The target is a cytochrome c domain-containing protein from Vibrionales: MKTMNHLHVLAFLGLVASMMTFNASAASEIDARHFANGKAKYTQLCRVCHGDKGHGDGPTSASLPHKPANIANKLNGFFASPSSLADDILEGNVEQGMPTWKGTITKQDALDILWYVDSIQ

The starting binder is a nanobody, numbered sequentially along its chain: QVQLVESGGGLVQAGGSLRLSCAASGFTVFLYSTGWYRQAPGKQRELVAAIIGFSKTKYADFVEGRFTISRGNAKNTVYLQMNSLSVEDTAVYYCATPNNKDGGKKKTYWGQGTQVTVSS

The predicted pose of the binder on its target:
């Protein structure tokens, strides 16, 4: 259990209703656009094989020569980086049943896809 | 070309604090896992703390809540805040980014290291 500084806890009068303005920063708006793009691209291009949560368990996964990657696990590995995984998405692995996505999506699209998958775990 | 430059090491009394910096160039720290490692005299290099993927943090058990790894967004820098230091923390501290291909070949890039010495 995390305790807060008691001087700041005097502001625990947060039970006291106040006109808390919802402030969205420019960074917050940019994150929302990347999330929305990632969600749209993942849903359209990836979900059928990788599943609703990116676990490699999509409805067509059983008809592939190998199980699609669990993207969430890849993002949790110390030796994987979002940039390197995005490059892997673009390159694909045609022999294993994953298309080459270079030319169809950008690297930023692939990063947004990864951001989306990470955010929905 | 990928480069990592550590700074902020030095001599500190037991119980004191240091903040290590790892300035990165040739890649964006937000898009890569980055970690701090240390090597004490007579010991193998060991992980201290890491940021994995976009934001997950991991710490070695010996850290015991005393250290915090973070990123500086505007400065492309990874930090290690080290509090409650003891003589057992004396080591050379390295930052590293594994599996990074922005330097041409996919490999782990290491800084030169910064010495931390804790006196009793």
């Amino acid at each position: 259990m995390k305790t807060m500084n008691h001087l700041h806890v005097l502001a625990f009068l947060g039970l006291v209703a106040s006109m808390m303005t919802f402030n969205a920063s420019a960074a917050s708006e940019i994150d929302a656009r990347h999330f929305a793009n990632g969600k749209a691209k993942y849903t359209q291009l990836c979900r059928v094989c990788h599943g609703d949560k990116g676990h490699g368990d999509g409805p067509t996964s059983a008809s592939l020569p190998h199980k699609p990657a669990n993207i969430a696990n890849k993002l949790n590995g110390f030796f994987a980086s979002p940039s390197s995984l995005a490059d892997d998405i673009l390159e694909g692995n045609v022999e294993q049943g994953m298309p080459t996505w270079k030319g169809t999506i950008t690297k930023q699209d692939a990063l947004d896809i990864l951001w989306y998958v990470d955010s929905i775990q | 070309q990928v480069q990592l430059v550590e700074s902020g090491g030095g001599l500190v009394q037991a119980g004191g604090s240091l903040r290590l910096s790892c300035a990165a160039s040739g890649f964006t720290v937000f898009l890569y896992s980055t970690g701090w490692y240390r090597q004490a005299p007579g010991k193998q290099r060991e992980l201290v703390a890491a940021i994995i993927g976009f934001s997950k943090t991991k710490y070695a058990d010996f850290v015991e809540g005393r250290f915090t790894i973070s990123r500086g967004n505007a400065k492309n820098t990874v930090y290690l805040q080290m509090n409650s230091l003891s003589v057992e923390d004396t080591a050379v501290y390295y930052c590293a980014t594994p599996n990074n291909k922005d330097g041409g070949k996919k490999k782990t890039y290491w800084g030169q290291g910064t010495q931390v010495t804790v006196s009793s």

The site centres on a target loop, G77 to S81, which presents the aromatic rings of F78 and F79. Neighbouring helices supply hydrophobic residues, including L75, L111, L114 and W115, and polar ones such as S83 and D87. The binder's CDR1 runs along target A80 to S83 and reaches L111 and W115. Its CDR2 meets target F78 and the helices, while CDR3 touches F78, F79 and D87. All structures and binding effects here are predictions and may be mistaken.

## Design 1: P98F+K101F

The predicted effect of P98F+K101F on the starting design is negative. Binder P98 originally rests against target F78 and F79, and binder K101 forms a salt bridge with target D87. The variant cannot be placed reliably on the target. Two bulky rings may be hard to accommodate in CDR3, but their effects cannot be separated.

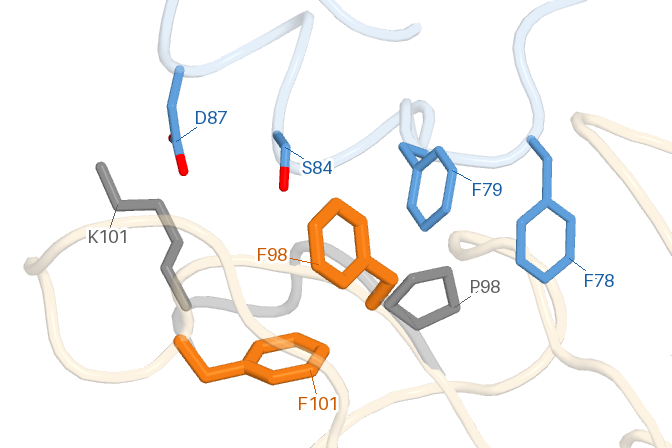
P98F+K101F overlaid on the earlier pose near target F78, F79, S84 and D87, with old side chains gray, new ones orange and target residues blue. Here and below, any dashes link polar atoms that lie close in one sampled model; the discussion ignores those that don't recur across predictions.

## Design 2: Y32L

Y32L also has a negative predicted effect, so the start remains the current lead. The CDR1 tyrosine lies against target S81 and S83 and hydrogen-bonds to S83. Leucine has neither the flat ring nor the hydroxyl, and may suit this polar surface less well, though the variant's pose is uncertain.

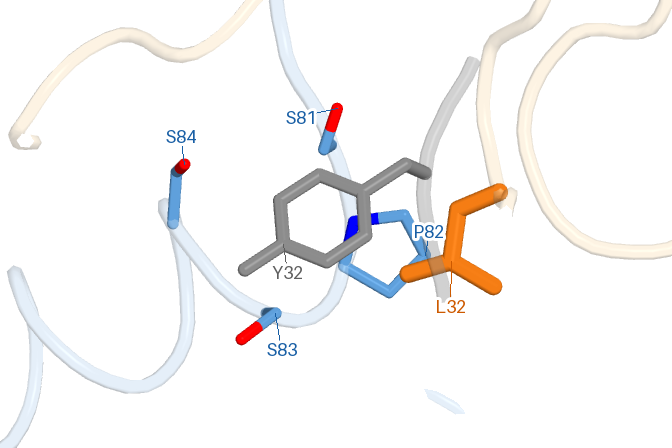
Y32L overlaid on the earlier pose, beside target S81 to S84.

## Design 3: G53P

For G53P, in CDR2, the predicted effect is negative. The glycine only grazes target L75, A80 and P82, and no dependable pose emerges with proline. Such light contacts explain little. Proline may restrict the backbone or crowd a tight space.

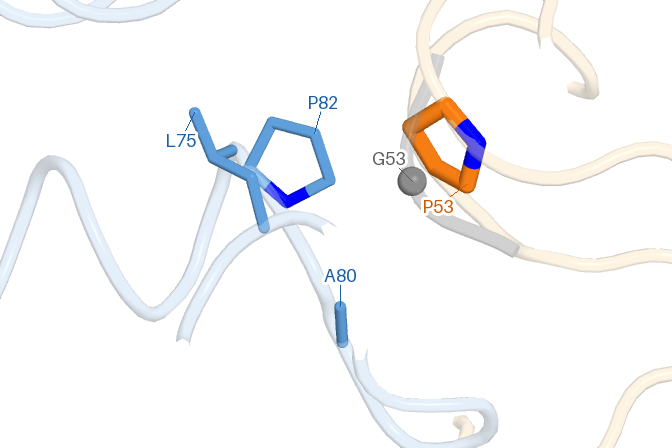
G53P with target L75, A80 and P82.

## Design 4: N99I

N99I is predicted to be neutral and is not kept. The CDR3 asparagine touches target F79 and hydrogen-bonds to its backbone, whereas isoleucine makes no consistent contact. Those interactions appear dispensable, perhaps because a surface hydrogen bond gains little over bonding to water.

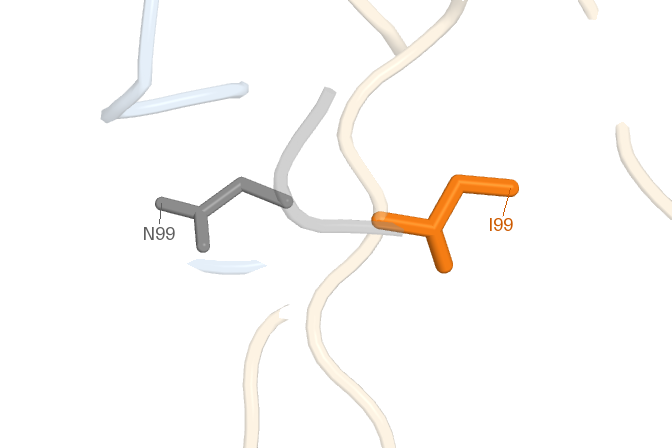
N99I, with the old binder overlaid on the new pose and no target residue near enough to draw.

## Design 5: Y32R+D102N

Together, Y32R+D102N have a neutral predicted effect, and neither is carried forward. Binder R32 gives up the tyrosine's contacts with target S81 and S83. In CDR3, N102 hydrogen-bonds to target D88, where the aspartate had no lasting partner.

The pose also shifts: binder L31, I52 and N100 gain contacts with target S83, G77 and S81 respectively, while binder N99 loses its bond to the F79 backbone. Gains may offset losses, so this does not show that Y32 is freely replaceable.

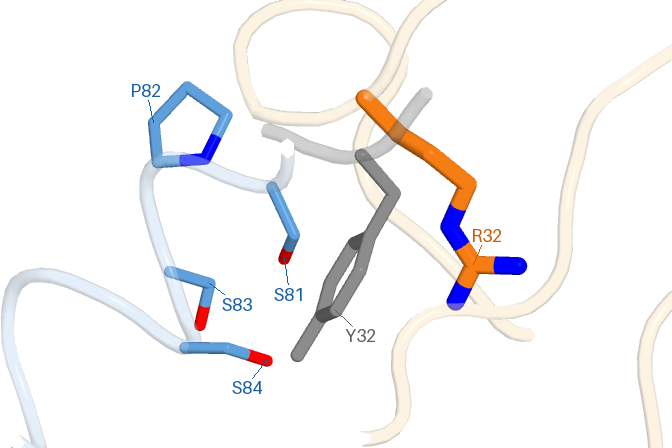
Y32R beside target S81 to S84.

## Design 6: L31Y

The predicted effect of L31Y is strongly positive, and this design becomes the current lead. Like leucine, the CDR1 tyrosine contacts target L111 and makes a backbone-to-backbone hydrogen bond with target S83. It also adds a hydrogen bond to target Q108. Tyrosine plausibly suits this boundary between hydrophobic and polar surface, with a ring for one and a hydroxyl for the other.

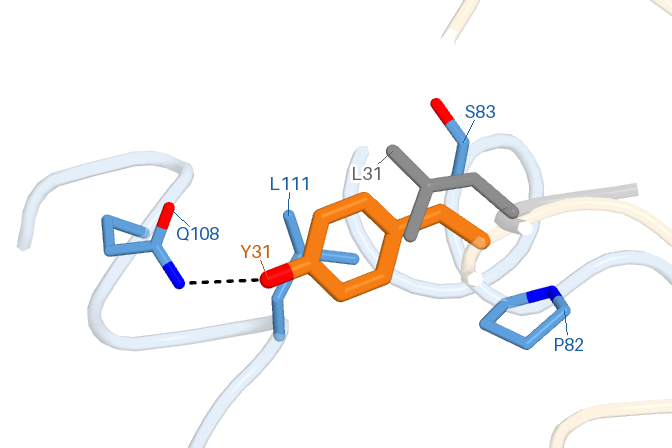
L31Y with target P82, S83, Q108 and L111.

## Design 7: K101P

K101P comes out neutral in the prediction and is set aside. In the current lead, binder K101 only brushes target D87, so there seems little to lose when proline makes no stable contact. Nearby, binder N99 trades its packing against target F79 for a hydrogen bond to target S81.

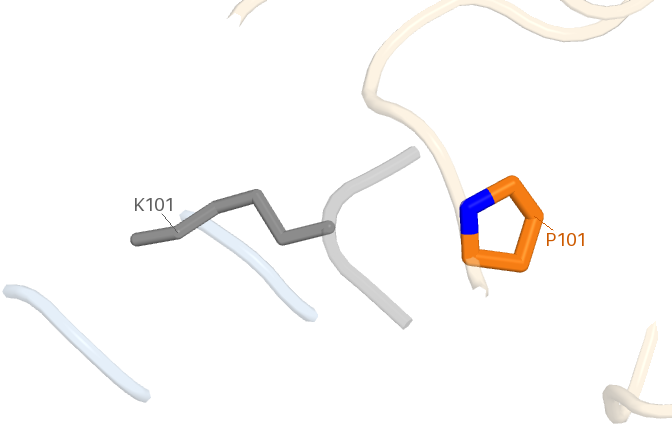
K101P, with the old binder overlaid on the new pose and no target residue within drawing range.

## Design 8: Y31G

With Y31G, the predicted effect is strongly negative. Glycine retains the backbone bond to target S83 but cannot reach Q108 or L111. The pose shifts, and although binder F30 now meets L111, binder Y32, I52 and F54 lose their packing against target S81, N76 and L75 respectively. The side chain at position 31 seems to help seat the wider interface.

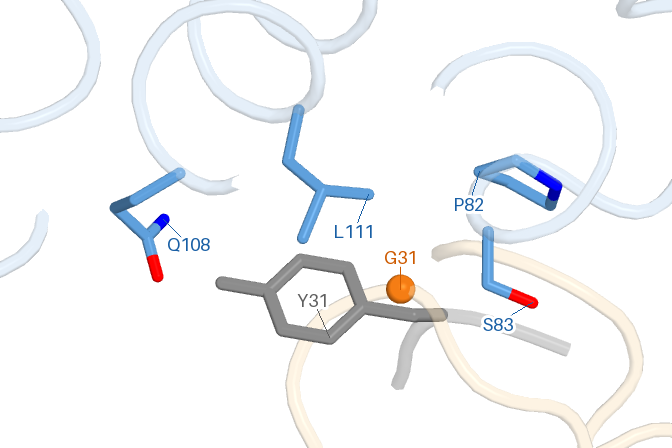
Y31G with target P82, S83, Q108 and L111.

## Design 9: Y31F+I52Q

Y31F+I52Q has a strongly negative predicted effect, and no trustworthy pose results. Phenylalanine lacks the hydroxyl needed to bond to target Q108. In CDR2, glutamine puts a polar amide where isoleucine lay against target N76 and F78. Either change could be costly, so this pair does not isolate the value of the hydroxyl.

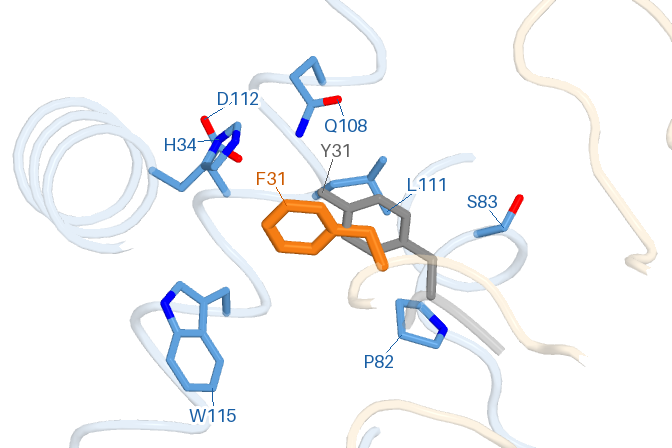
Y31F among target residues including P82, S83, Q108, L111 and W115.

## Design 10: F54Y

The prediction for F54Y is negative. Binder F54, in CDR2, nestles among target L75, P82, L114, W115 and D118. Tyrosine keeps most of these neighbours and hydrogen-bonds to the target L111 backbone, but loses L75. Binder N99 also stops packing against target F79. The hydroxyl may displace the ring in this largely hydrophobic pocket, costing more than its bond returns.

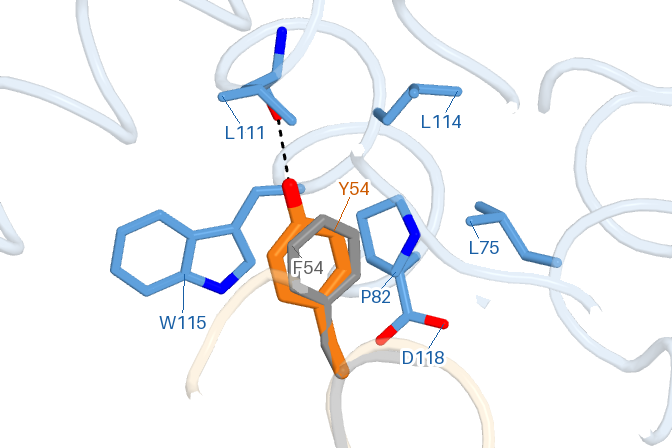
F54Y with target L75, P82, L111, L114, W115 and D118.

## Design 11: I52L+F54V

A strongly negative predicted effect follows from I52L+F54V. The variant has no reliable placement, so its contacts are unknown. Valine is probably too small to span the pocket from target L75 to W115, and leucine branches differently from the isoleucine beside target N76 and F78. Neither edit is isolated, but staying hydrophobic at both positions is evidently not enough.

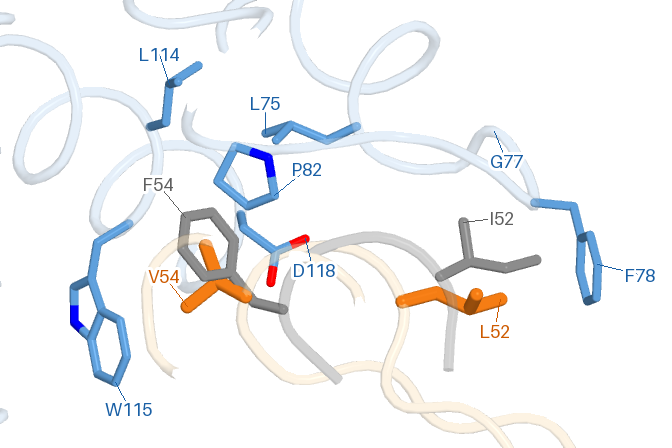
I52L+F54V with target L75, G77, F78, P82, L114, W115 and D118.

## Design 12: S33N

S33N has a positive predicted effect and joins L31Y in the current lead. The CDR1 serine hydrogen-bonds to the backbone of target A80. Asparagine instead bonds to the backbone of G77 and F78 and lies against F78 and S81, while its own backbone keeps the bond to S81. Binder P98 also gains contact with target F78 as binder L47 loses it. The longer amide side chain seems a better match for the target loop's exposed backbone.

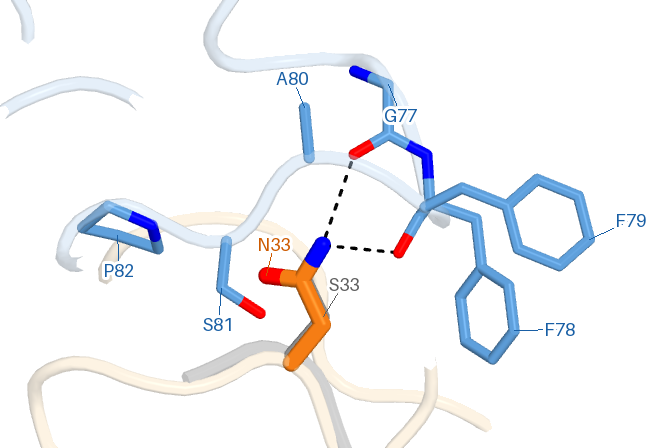
S33N beside target G77 to P82.

## Design 13: P98M

The predicted effect of P98M is neutral, so proline stays. It touches target F78 and F79, whereas methionine reaches only F78. Elsewhere, binder L47 replaces N33 in packing against F78, and binder K101 gains a salt bridge with target D88. The contacts are redistributed with no apparent net benefit.

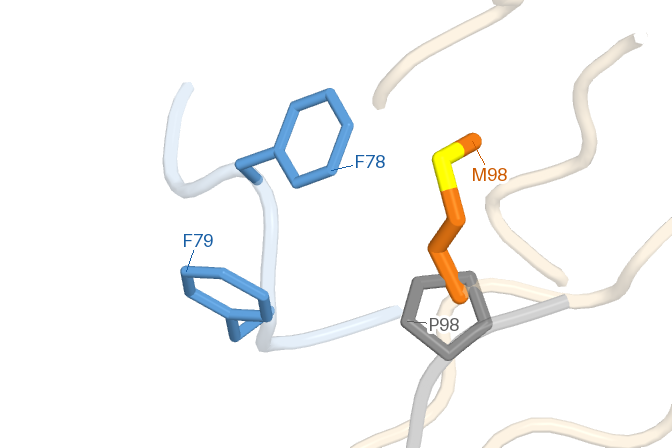
P98M with target F78 and F79.

## Design 14: T34M+N100D

For T34M+N100D the predicted effect is positive, and both edits enter the current lead. In CDR1, T34 only skims target F78, and M34 has no persistent contact. In CDR3, where N100 was unengaged, D100 lies against target F79 and A80 and hydrogen-bonds to S84. Binder K101 gains contact with S84 and a salt bridge with target D88, while binder N33 and A50 lose packing against F78.

The contacts point towards D100, whose carboxylate is a good acceptor for a serine hydroxyl. However, M34 could act by supporting the binder's loops from within, so the credit belongs to the pair.

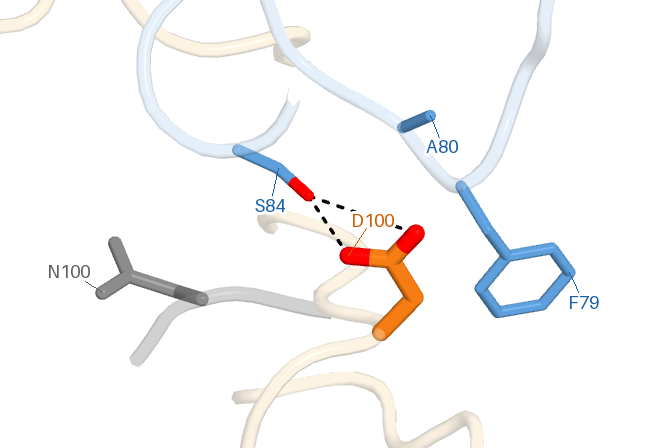
N100D near target F79, A80 and S84, with the old binder overlaid on the new pose.

## Design 15: N33S

N33S gives a negative predicted effect, and asparagine is retained. Serine keeps the hydrogen bonds to target F78 and S81 and rests against F78, but loses the G77 bond and the packing against S81. Binder A50 and I52 gain contacts with the target loop. CDR3 loosens, though: D100 leaves target F79 and A80 and approaches the like-charged target D87, and K101 parts from target S84. N33 may therefore help position CDR3 as well.

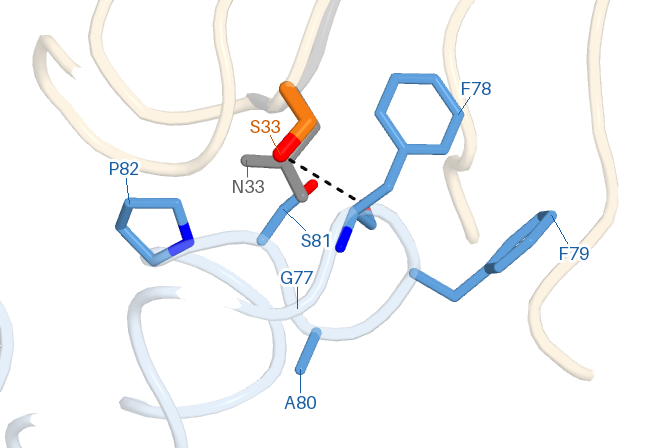
N33S beside target G77 to P82.

## The resulting binder

The best design overall is design 14, carrying L31Y+S33N+T34M+N100D: QVQLVESGGGLVQAGGSLRLSCAASGFTVFYYNMGWYRQAPGKQRELVAAIIGFSKTKYADFVEGRFTISRGNAKNTVYLQMNSLSVEDTAVYYCATPNDKDGGKKKTYWGQGTQVTVSS

Its predicted improvement over the start is large, and its interface is modelled with confidence.

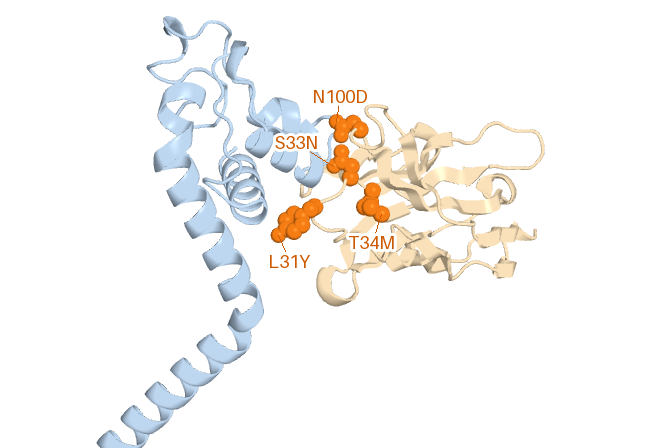
The final complex, with the target pale blue, the binder pale orange and side chains that differ from the start as orange spheres.

## What the target wants

In CDR1, the predictions favor tyrosine at position 31, covering target L111 and bonding to Q108, and asparagine at 33, engaging the backbone of target G77 and F78. Binder F30 and Y32 supply rings against target W115 and S83 respectively.

In CDR2, they favor phenylalanine at 54 in the pocket lined by target L75, P82, L114 and W115. Binder I52, beside target F78, is prudent to keep, although it is never edited alone. Binder K56, never varied, bonds to target N76 and pairs with D118.

In CDR3, the favored arrangement places P98 against target F78 and F79, K106 against F79, D100 at S84 and K101 opposite D88. Support for D100 comes only in company with M34. This loop tolerates some single edits at 98, 99 and 101.

The predictions argue against glycine at 31, leucine at 32, serine at 33, proline at 53, tyrosine at 54, and the pairs P98F+K101F, Y31F+I52Q and I52L+F54V. Above all, they favor new hydrogen bonds that leave the close packing at binder positions 31 and 54 intact.